Q: The target is the C-terminal domain of the RNA polymerase alpha chain from Bacteroidota: MKTEESNSPFGKLGNPARRALANAGITSLLELSKLTEKEFLHFHGVGKSSVPIVKEKMKEKGLGFRE

The starting antibody Fv, with heavy (HC) and light (LC) chains each numbered sequentially, is: VH: EVQLVESGGGLVKPGGSLRLSCAASGFTFSFYRMHWVRQTPEKRLEWVATIINDLPWTYFPDSVKGRFTISRDNAKNSLYLQMNSLRAEDTAVYYCARLFAQIDPPPIRYIDVWGQGTTVTVSS VL: DIVMTQTPLSLSVTPGQPASISCKSSQRLPDEDGTTYLNWYLQKPGQSPQLLIYYVSNRASGVPDRFSGSGSGTDFTLKISRVEAEDVGVYYCMQDIDLLYTFGGGTKVEIK

The predicted pose of the binder on its target:
Amino acid sequence: MKTEESNSPFGKLGNPARRALANAGITSLLELSKLTEKEFLHFHGVGKSSVPIVKEKMKEKGLGFRE
Amino acid sequence: EVQLVESGGGLVKPGGSLRLSCAASGFTFSFYRMHWVRQTPEKRLEWVATIINDLPWTYFPDSVKGRFTISRDNAKNSLYLQMNSLRAEDTAVYYCARLFAQIDPPPIRYIDVWGQGTTVTVSS
Amino acid sequence: DIVMTQTPLSLSVTPGQPASISCKSSQRLPDEDGTTYLNWYLQKPGQSPQLLIYYVSNRASGVPDRFSGSGSGTDFTLKISRVEAEDVGVYYCMQDIDLLYTFGGGTKVEIK
Repeated sequence: MKTEESNSPFGKLGNPARRALANAGITSLLELSKLTEKEFLHFHGVGKSSVPIVKEKMKEKGLGFRE
Repeated sequence: EVQLVESGGGLVKPGGSLRLSCAASGFTFSFYRMHWVRQTPEKRLEWVATIINDLPWTYFPDSVKGRFTISRDNAKNSLYLQMNSLRAEDTAVYYCARLFAQIDPPPIRYIDVWGQGTTVTVSS
Repeated sequence: DIVMTQTPLSLSVTPGQPASISCKSSQRLPDEDGTTYLNWYLQKPGQSPQLLIYYVSNRASGVPDRFSGSGSGTDFTLKISRVEAEDVGVYYCMQDIDLLYTFGGGTKVEIK
């Protein structure tokens, strides 16, 4: 049985980080890529461990955080 | 009962300023991205501003960038649109709108709640 | 900059007959993991817009199954299999991509 995380565009983020993105209305990697890494880390519930997770998923799609 | 109620519309001369308010109730306002969307007399819908709930991040189309400012006060459950240097083409009904979003598969986002609108008329 | 073009601009329909509304984007809308952020809204007379269809083909809660959406790439369609009096109003498509939201010009549906 696949976990729900296997279908997530953002990878295996913890629940606080997933809630922060949902509350901000950020549901796609394209939209996430409009933020800088610093801005992503400023969301309440997003910790440093979330960064490599989303970076890897963005890289798979040719995306990255805004400079 | 989720509700959004806009106020502050009126008649203003070109070059003038106006501040719209939106009172939110029935939901946790701080958990939602919010928008202003306007409807012209020709019945075209135009997005005019976005504010993200956890950051002072705002987005605007080129047609209003530099003239409009969006802000929110989460403690008062209120959304604001400051409109400066108004032009005749800004004449519209202005709607406050809430974005519903979930990130768990399948990811979903769409505007799910609209207010009743407040009318802004820019005329000499 | 994505422009959304709707046709027809207006549609006069005999009750019980089908209706079809086209929405064409100036650029291909991305299909990220099977998701295309193309929505349809209905504004009934005297009311605010309300969500009808999200992500091309998904009916919002409470929307009758006579409404269906389809399409991909640049071409999207909303169909009403049998138009009823309560379906009158202006229909708008909307794309929600790249933090820039664009509505189609609207299609007015009337009963004749």

A: All structures and binding effects here are computed by a model, not measured.

Q: What do HC F31N and HC W57L do in the first round?

A: Predicted binding is greatly improved, and this becomes the parent sequence. HC F31 only rests against target N23, whereas asparagine also hydrogen-bonds to it. HC W57 touches target E39, while the smaller leucine reaches target L35 and F43 too, although HC L55 loses its own F43 contact. Pairing amide with amide and leucine with hydrophobic neighbours may both help, but neither swap is tested alone.

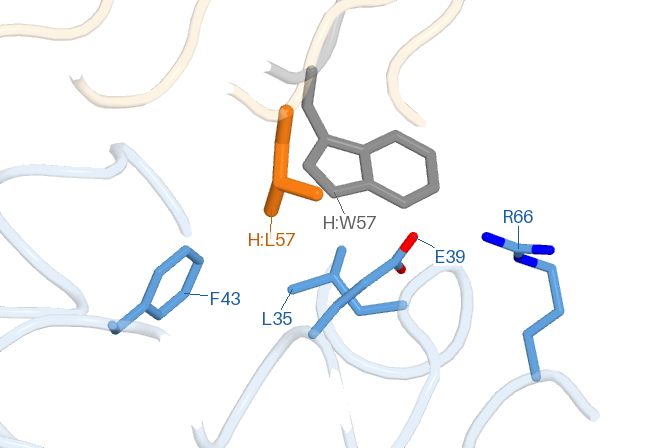
HC W57L near target L35, E39, F43 and R66, with the old side chain gray, the new one orange and target residues blue. Only one of the repeated predictions is pictured each time, with dashes for its possible hydrogen bonds; some don't hold up in repeat predictions, and the text doesn't count them.

Q: How about HC N31G with HC D104L?

A: The pair is far less likely to bind, by the model. In the parent sequence, HC N31 hydrogen-bonds to target N23 and HC D104 forms a salt bridge with target R18. Glycine has no side chain and leucine no charge, so both interactions are presumably lost, but the variant cannot be placed reliably enough to tell.

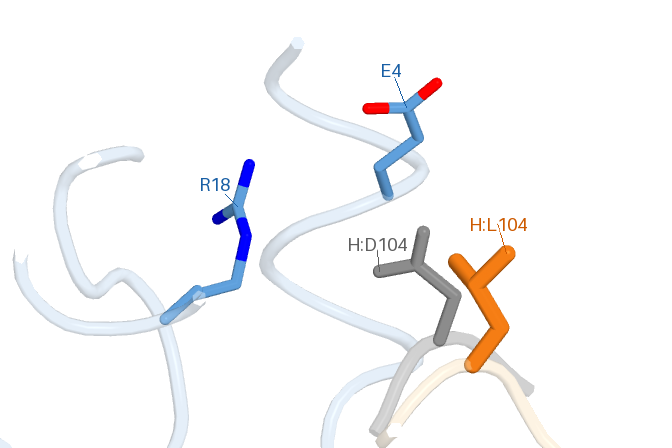
HC D104L with target E4 and R18.

Q: What happens with LC Y37H and LC I97V?

A: This variant outperforms the parent sequence in silico, and both swaps are kept. LC Y37 lies against target S28 and LC I97 against target L30. Their smaller replacements only graze target T27 and L30, respectively. Elsewhere, LC L99 gains contact with target K34, and LC E32 loses a hydrogen bond to the target L30 backbone. These shifts do not readily explain the gain.

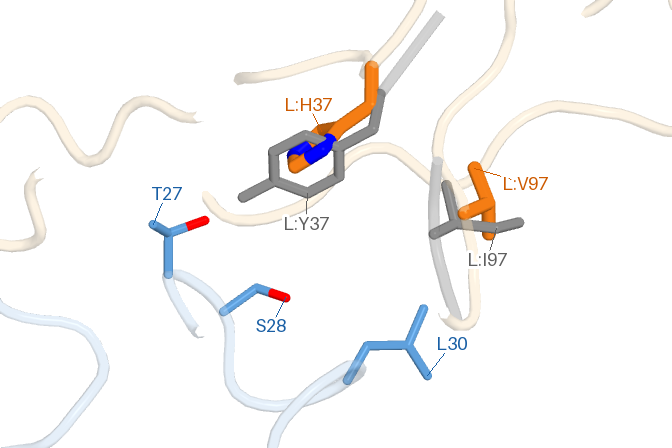
LC Y37H and LC I97V beside target T27, S28 and L30.

Q: And HC R33Y on its own?

A: Predicted binding is sharply reduced, and no dependable bound structure emerges. HC R33 hydrogen-bonds to the backbone of target A24 and G25 and forms a salt bridge with target E31. Tyrosine lacks both the positive charge and arginine's spread of hydrogen-bond donors, which probably makes it a poor fit here.

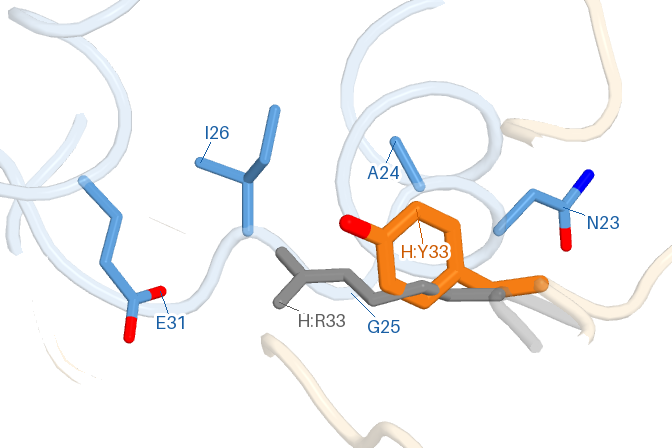
HC R33Y among target N23, A24, G25, I26 and E31.

Q: How does HC L55P compare?

A: Predicted binding is essentially unchanged, so leucine stays. HC L55 sits against target H42, and proline meets both H42 and F43. Meanwhile, HC P107 and HC R109 lose packing against target T27, and HC R33 trades its hydrogen bond to target A24 for simple contact. The gains and losses may cancel.

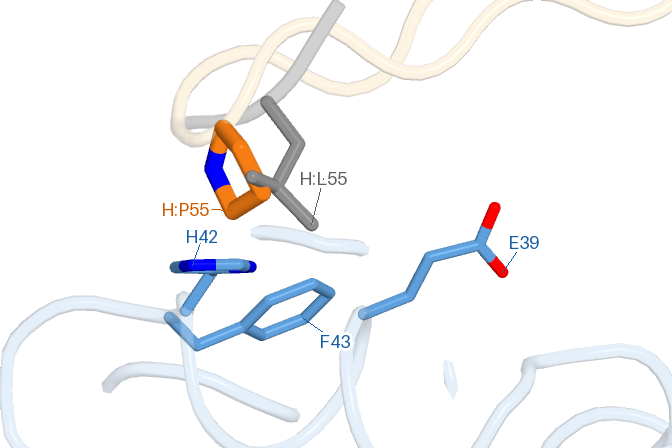
HC L55P next to target E39, H42 and F43.

Q: What comes of HC I52V plus HC R109Y?

A: It is a much poorer predicted binder, with no trustworthy placement on the target. HC I52 touches target A24, while HC R109 hydrogen-bonds to target T27 and pairs with the charge of target E31. Valine has less reach, and a rigid aromatic ring may not suit the polar T27 and E31 site. Either swap could be responsible.

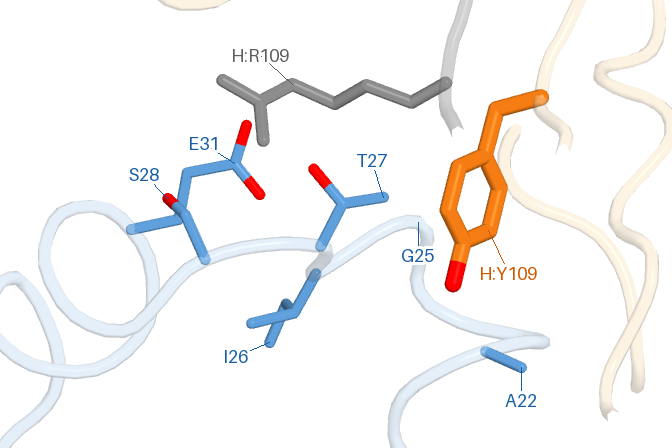
HC R109Y with target A22, G25, I26, T27, S28 and E31.

Q: Suppose the swaps are HC N53D and LC E32K?

A: That design scores far below the parent sequence. HC N53 has no consistent partner, and aspartate merely brushes target H42 and F43. LC E32 hydrogen-bonds to target S28 and leans on target L30, but lysine holds no lasting contact. The neighbouring salt bridge from LC D33 to target K61 also disappears. Repulsion between the new lysine and target K61 is plausible, though the HC swap may contribute.

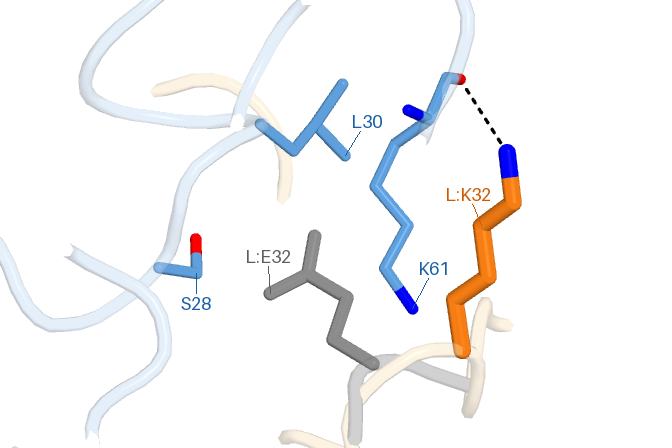
LC E32K near target S28, L30 and K61.

Q: What about HC P105L together with HC R109N?

A: The result is about level in silico, and neither is carried forward. Leucine makes lighter contact with target N7 than HC P105 does. HC N109 gives up arginine's salt bridge but hydrogen-bonds to target T27, E31 and the G25 backbone. HC R33 also loses its salt bridge to target E31. This suggests that neutral hydrogen bonds can stand in for charge pairing at this patch.

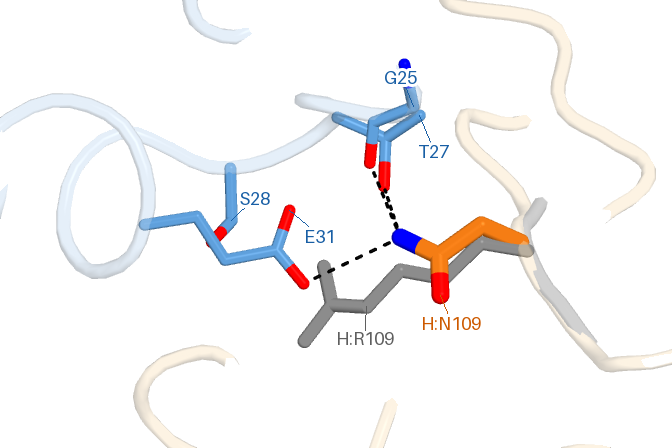
HC R109N beside target G25, T27, S28 and E31.

Q: How does a round with HC A101K and LC E32D go?

A: It underperforms heavily in silico. The small HC A101 sits against target G25, whereas lysine reaches target A22 and hydrogen-bonds to target N23. HC N31 loses its own bond to that residue, and HC I103 shifts from target F10 and R18 toward R19. LC D32 forms a salt bridge with target K61 in place of glutamate's contacts with target S28 and L30. The new interactions seem not to repay those displaced, though the two swaps' effects cannot be separated.

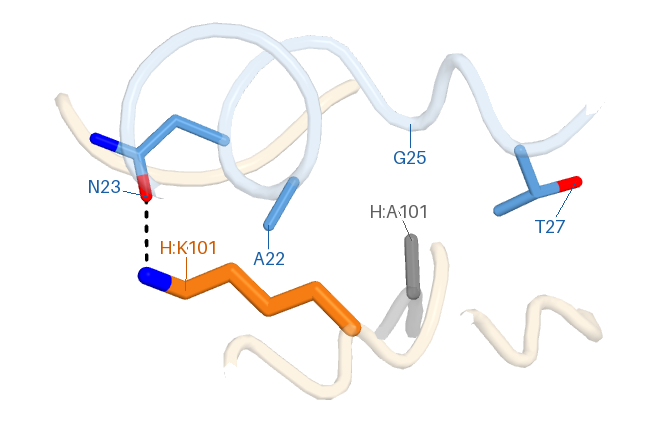
HC A101K with target A22, N23, G25 and T27.

Q: What does LC P30V do?

A: It gives a better predicted binder, which becomes the parent sequence. Valine touches target L30 less than proline does, but its neighbours settle differently. LC D31 and LC E32 now rest on target S28, and LC E32 exchanges its S28 hydrogen bond and L30 contact for a bond to the target L29 backbone. LC D96 also no longer sits close to the like-charged target E31. Removing proline's backbone constraint may let this loop fit more comfortably.

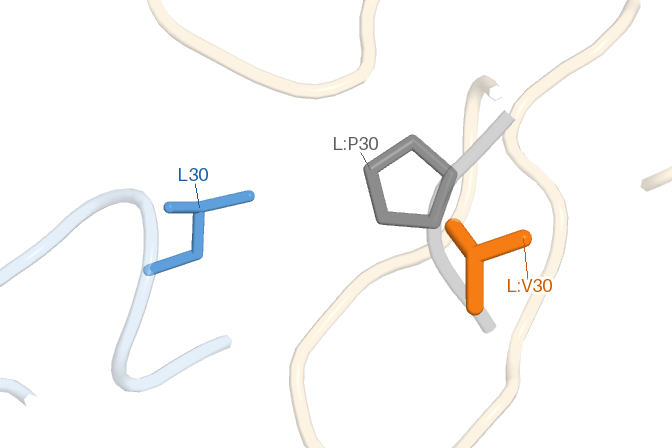
LC P30V next to target L30.

Q: And HC R33N combined with HC D54V?

A: By the model, this is much less likely to bind, and its position on the target is uncertain. Asparagine is probably too short to span the target A24 and G25 backbone and E31 as HC R33 does. HC D54 lies against target F43, and valine could disturb that loop. The result agrees with HC R33Y, without isolating either swap.

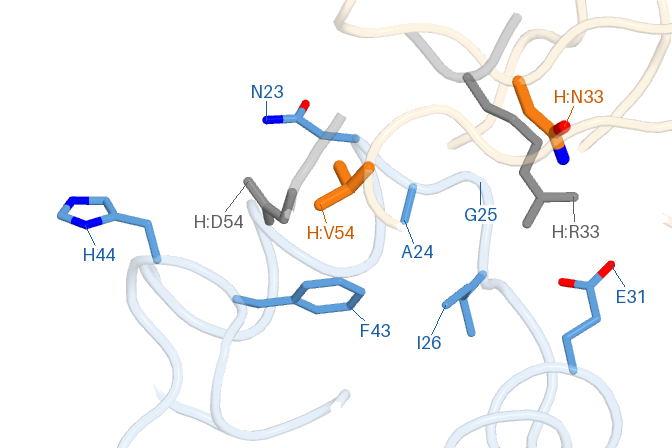
HC R33N and HC D54V with target N23, A24, G25, I26, E31, F43 and H44.

Q: Where does HC L55S land?

A: It scores about the same as the parent sequence, which is retained. Leucine now contacts target E39 and H42, while serine only skims target F43, and HC N53 picks up target N23. A large hydrophobic side chain appears dispensable at HC 55.

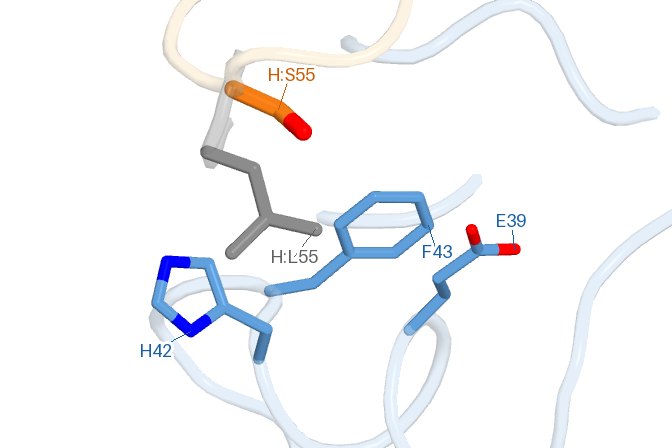
HC L55S near target E39, H42 and F43.

Q: What is the effect of HC L99S?

A: Predicted binding is greatly reduced. HC L99 lies against target G25, where the absence of a side chain lets a nonpolar group approach the backbone. Small, polar serine might leave a gap or unsettle the CDR-H3 loop, but there is no reliable complex to confirm either idea.

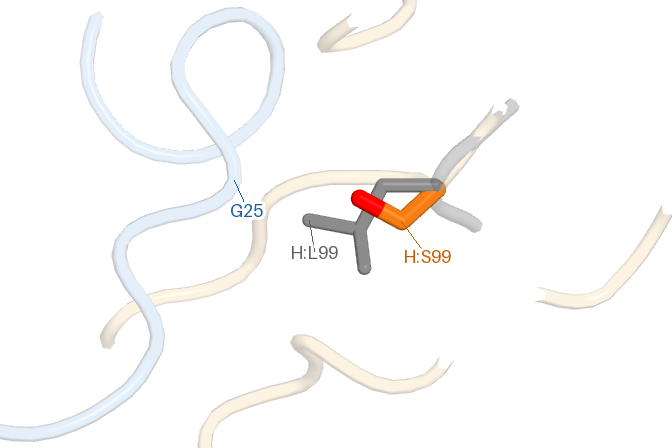
HC L99S laid onto the parent sequence's pose, with target G25.

Q: How does HC L55V fare?

A: There is no appreciable change in predicted binding, and the swap is not kept. Valine contacts target H42 and F43 instead of leucine's E39 and H42. Taken with proline and serine, it suggests that HC 55 touches the target without contributing much.

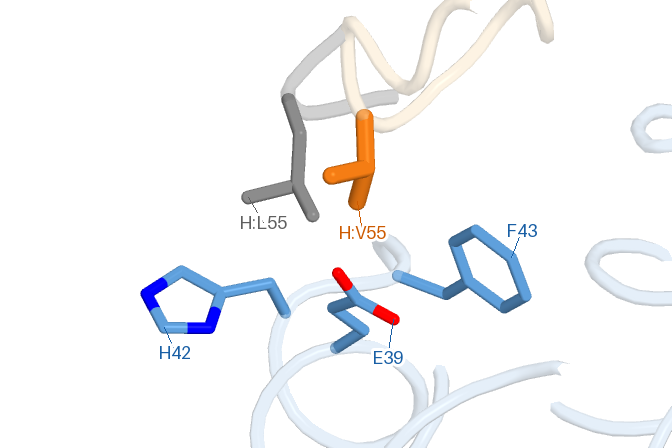
HC L55V beside target E39, H42 and F43.

Q: What about HC R33E with HC A101N?

A: The pair scores far below the parent sequence, and the model finds no convincing way to seat it. Glutamate cannot donate arginine's hydrogen bonds to the target A24 and G25 backbone, and it would face a like charge in target E31. Asparagine may also crowd target G25, where HC A101 fits closely. Either or both could account for the drop.

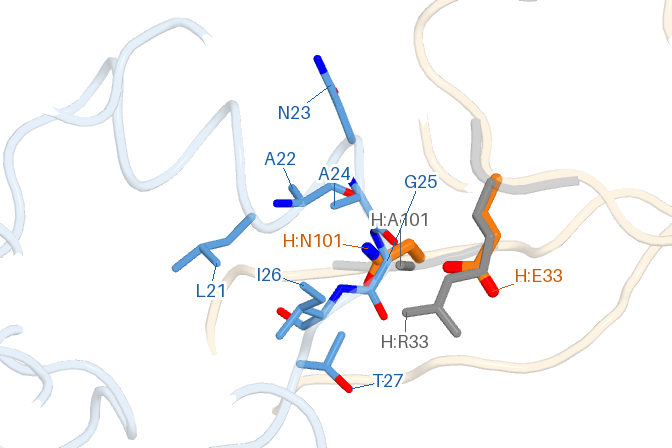
HC R33E and HC A101N laid onto the parent sequence's pose, with target L21 through T27.

Q: Which design comes out best overall?

A: The one carrying HC F31N, HC W57L, LC P30V, LC Y37H and LC I97V. It is a far better predicted binder than the start, with a confidently modelled interface. Its sequence is: VH: EVQLVESGGGLVKPGGSLRLSCAASGFTFSNYRMHWVRQTPEKRLEWVATIINDLPLTYFPDSVKGRFTISRDNAKNSLYLQMNSLRAEDTAVYYCARLFAQIDPPPIRYIDVWGQGTTVTVSS VL: DIVMTQTPLSLSVTPGQPASISCKSSQRLVDEDGTTHLNWYLQKPGQSPQLLIYYVSNRASGVPDRFSGSGSGTDFTLKISRVEAEDVGVYYCMQDVDLLYTFGGGTKVEIK

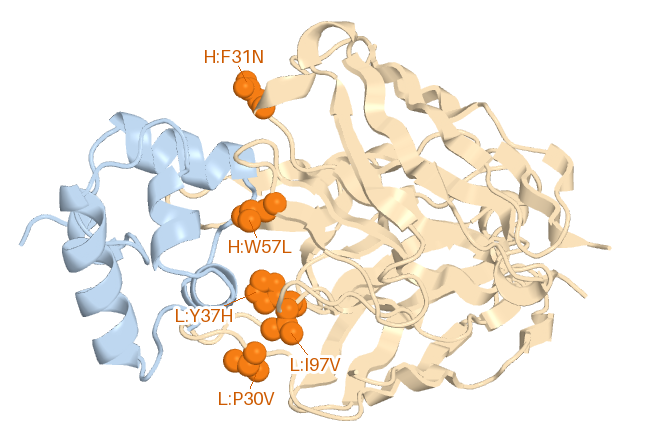
The whole final complex, with the target pale blue, the binder pale orange and side chains that differ from the start as orange spheres.

Q: So what does this target want from a binder?

A: The predictions favor a close fit around target G25, with arginine at HC 33 to bond to the backbone and reach target E31, and leucine at HC 99 for nonpolar contact. Single swaps support both. Evidence from paired swaps is less direct, but favors an amide at HC 31 facing target N23, leucine at HC 57 against target L35 and F43, a small residue at HC 101 and an acid at HC 104 opposite target R18. HC 109 seems to need flexible hydrogen-bonding groups for target T27 and E31, as arginine or asparagine provides. HC I103 covers target F10, L21 and A22, though it is never varied.

On the LC, the predictions favor valine over proline at 30, histidine at 37 together with valine at 97, and the acidic E32 and D33 near target S28 to L30 and K61. HC 55 tolerates every replacement tried. The model argues against replacing HC R33 or putting serine at HC 99 and, more tentatively, against larger residues at HC 101, tyrosine at HC 109 and a positive charge at LC 32.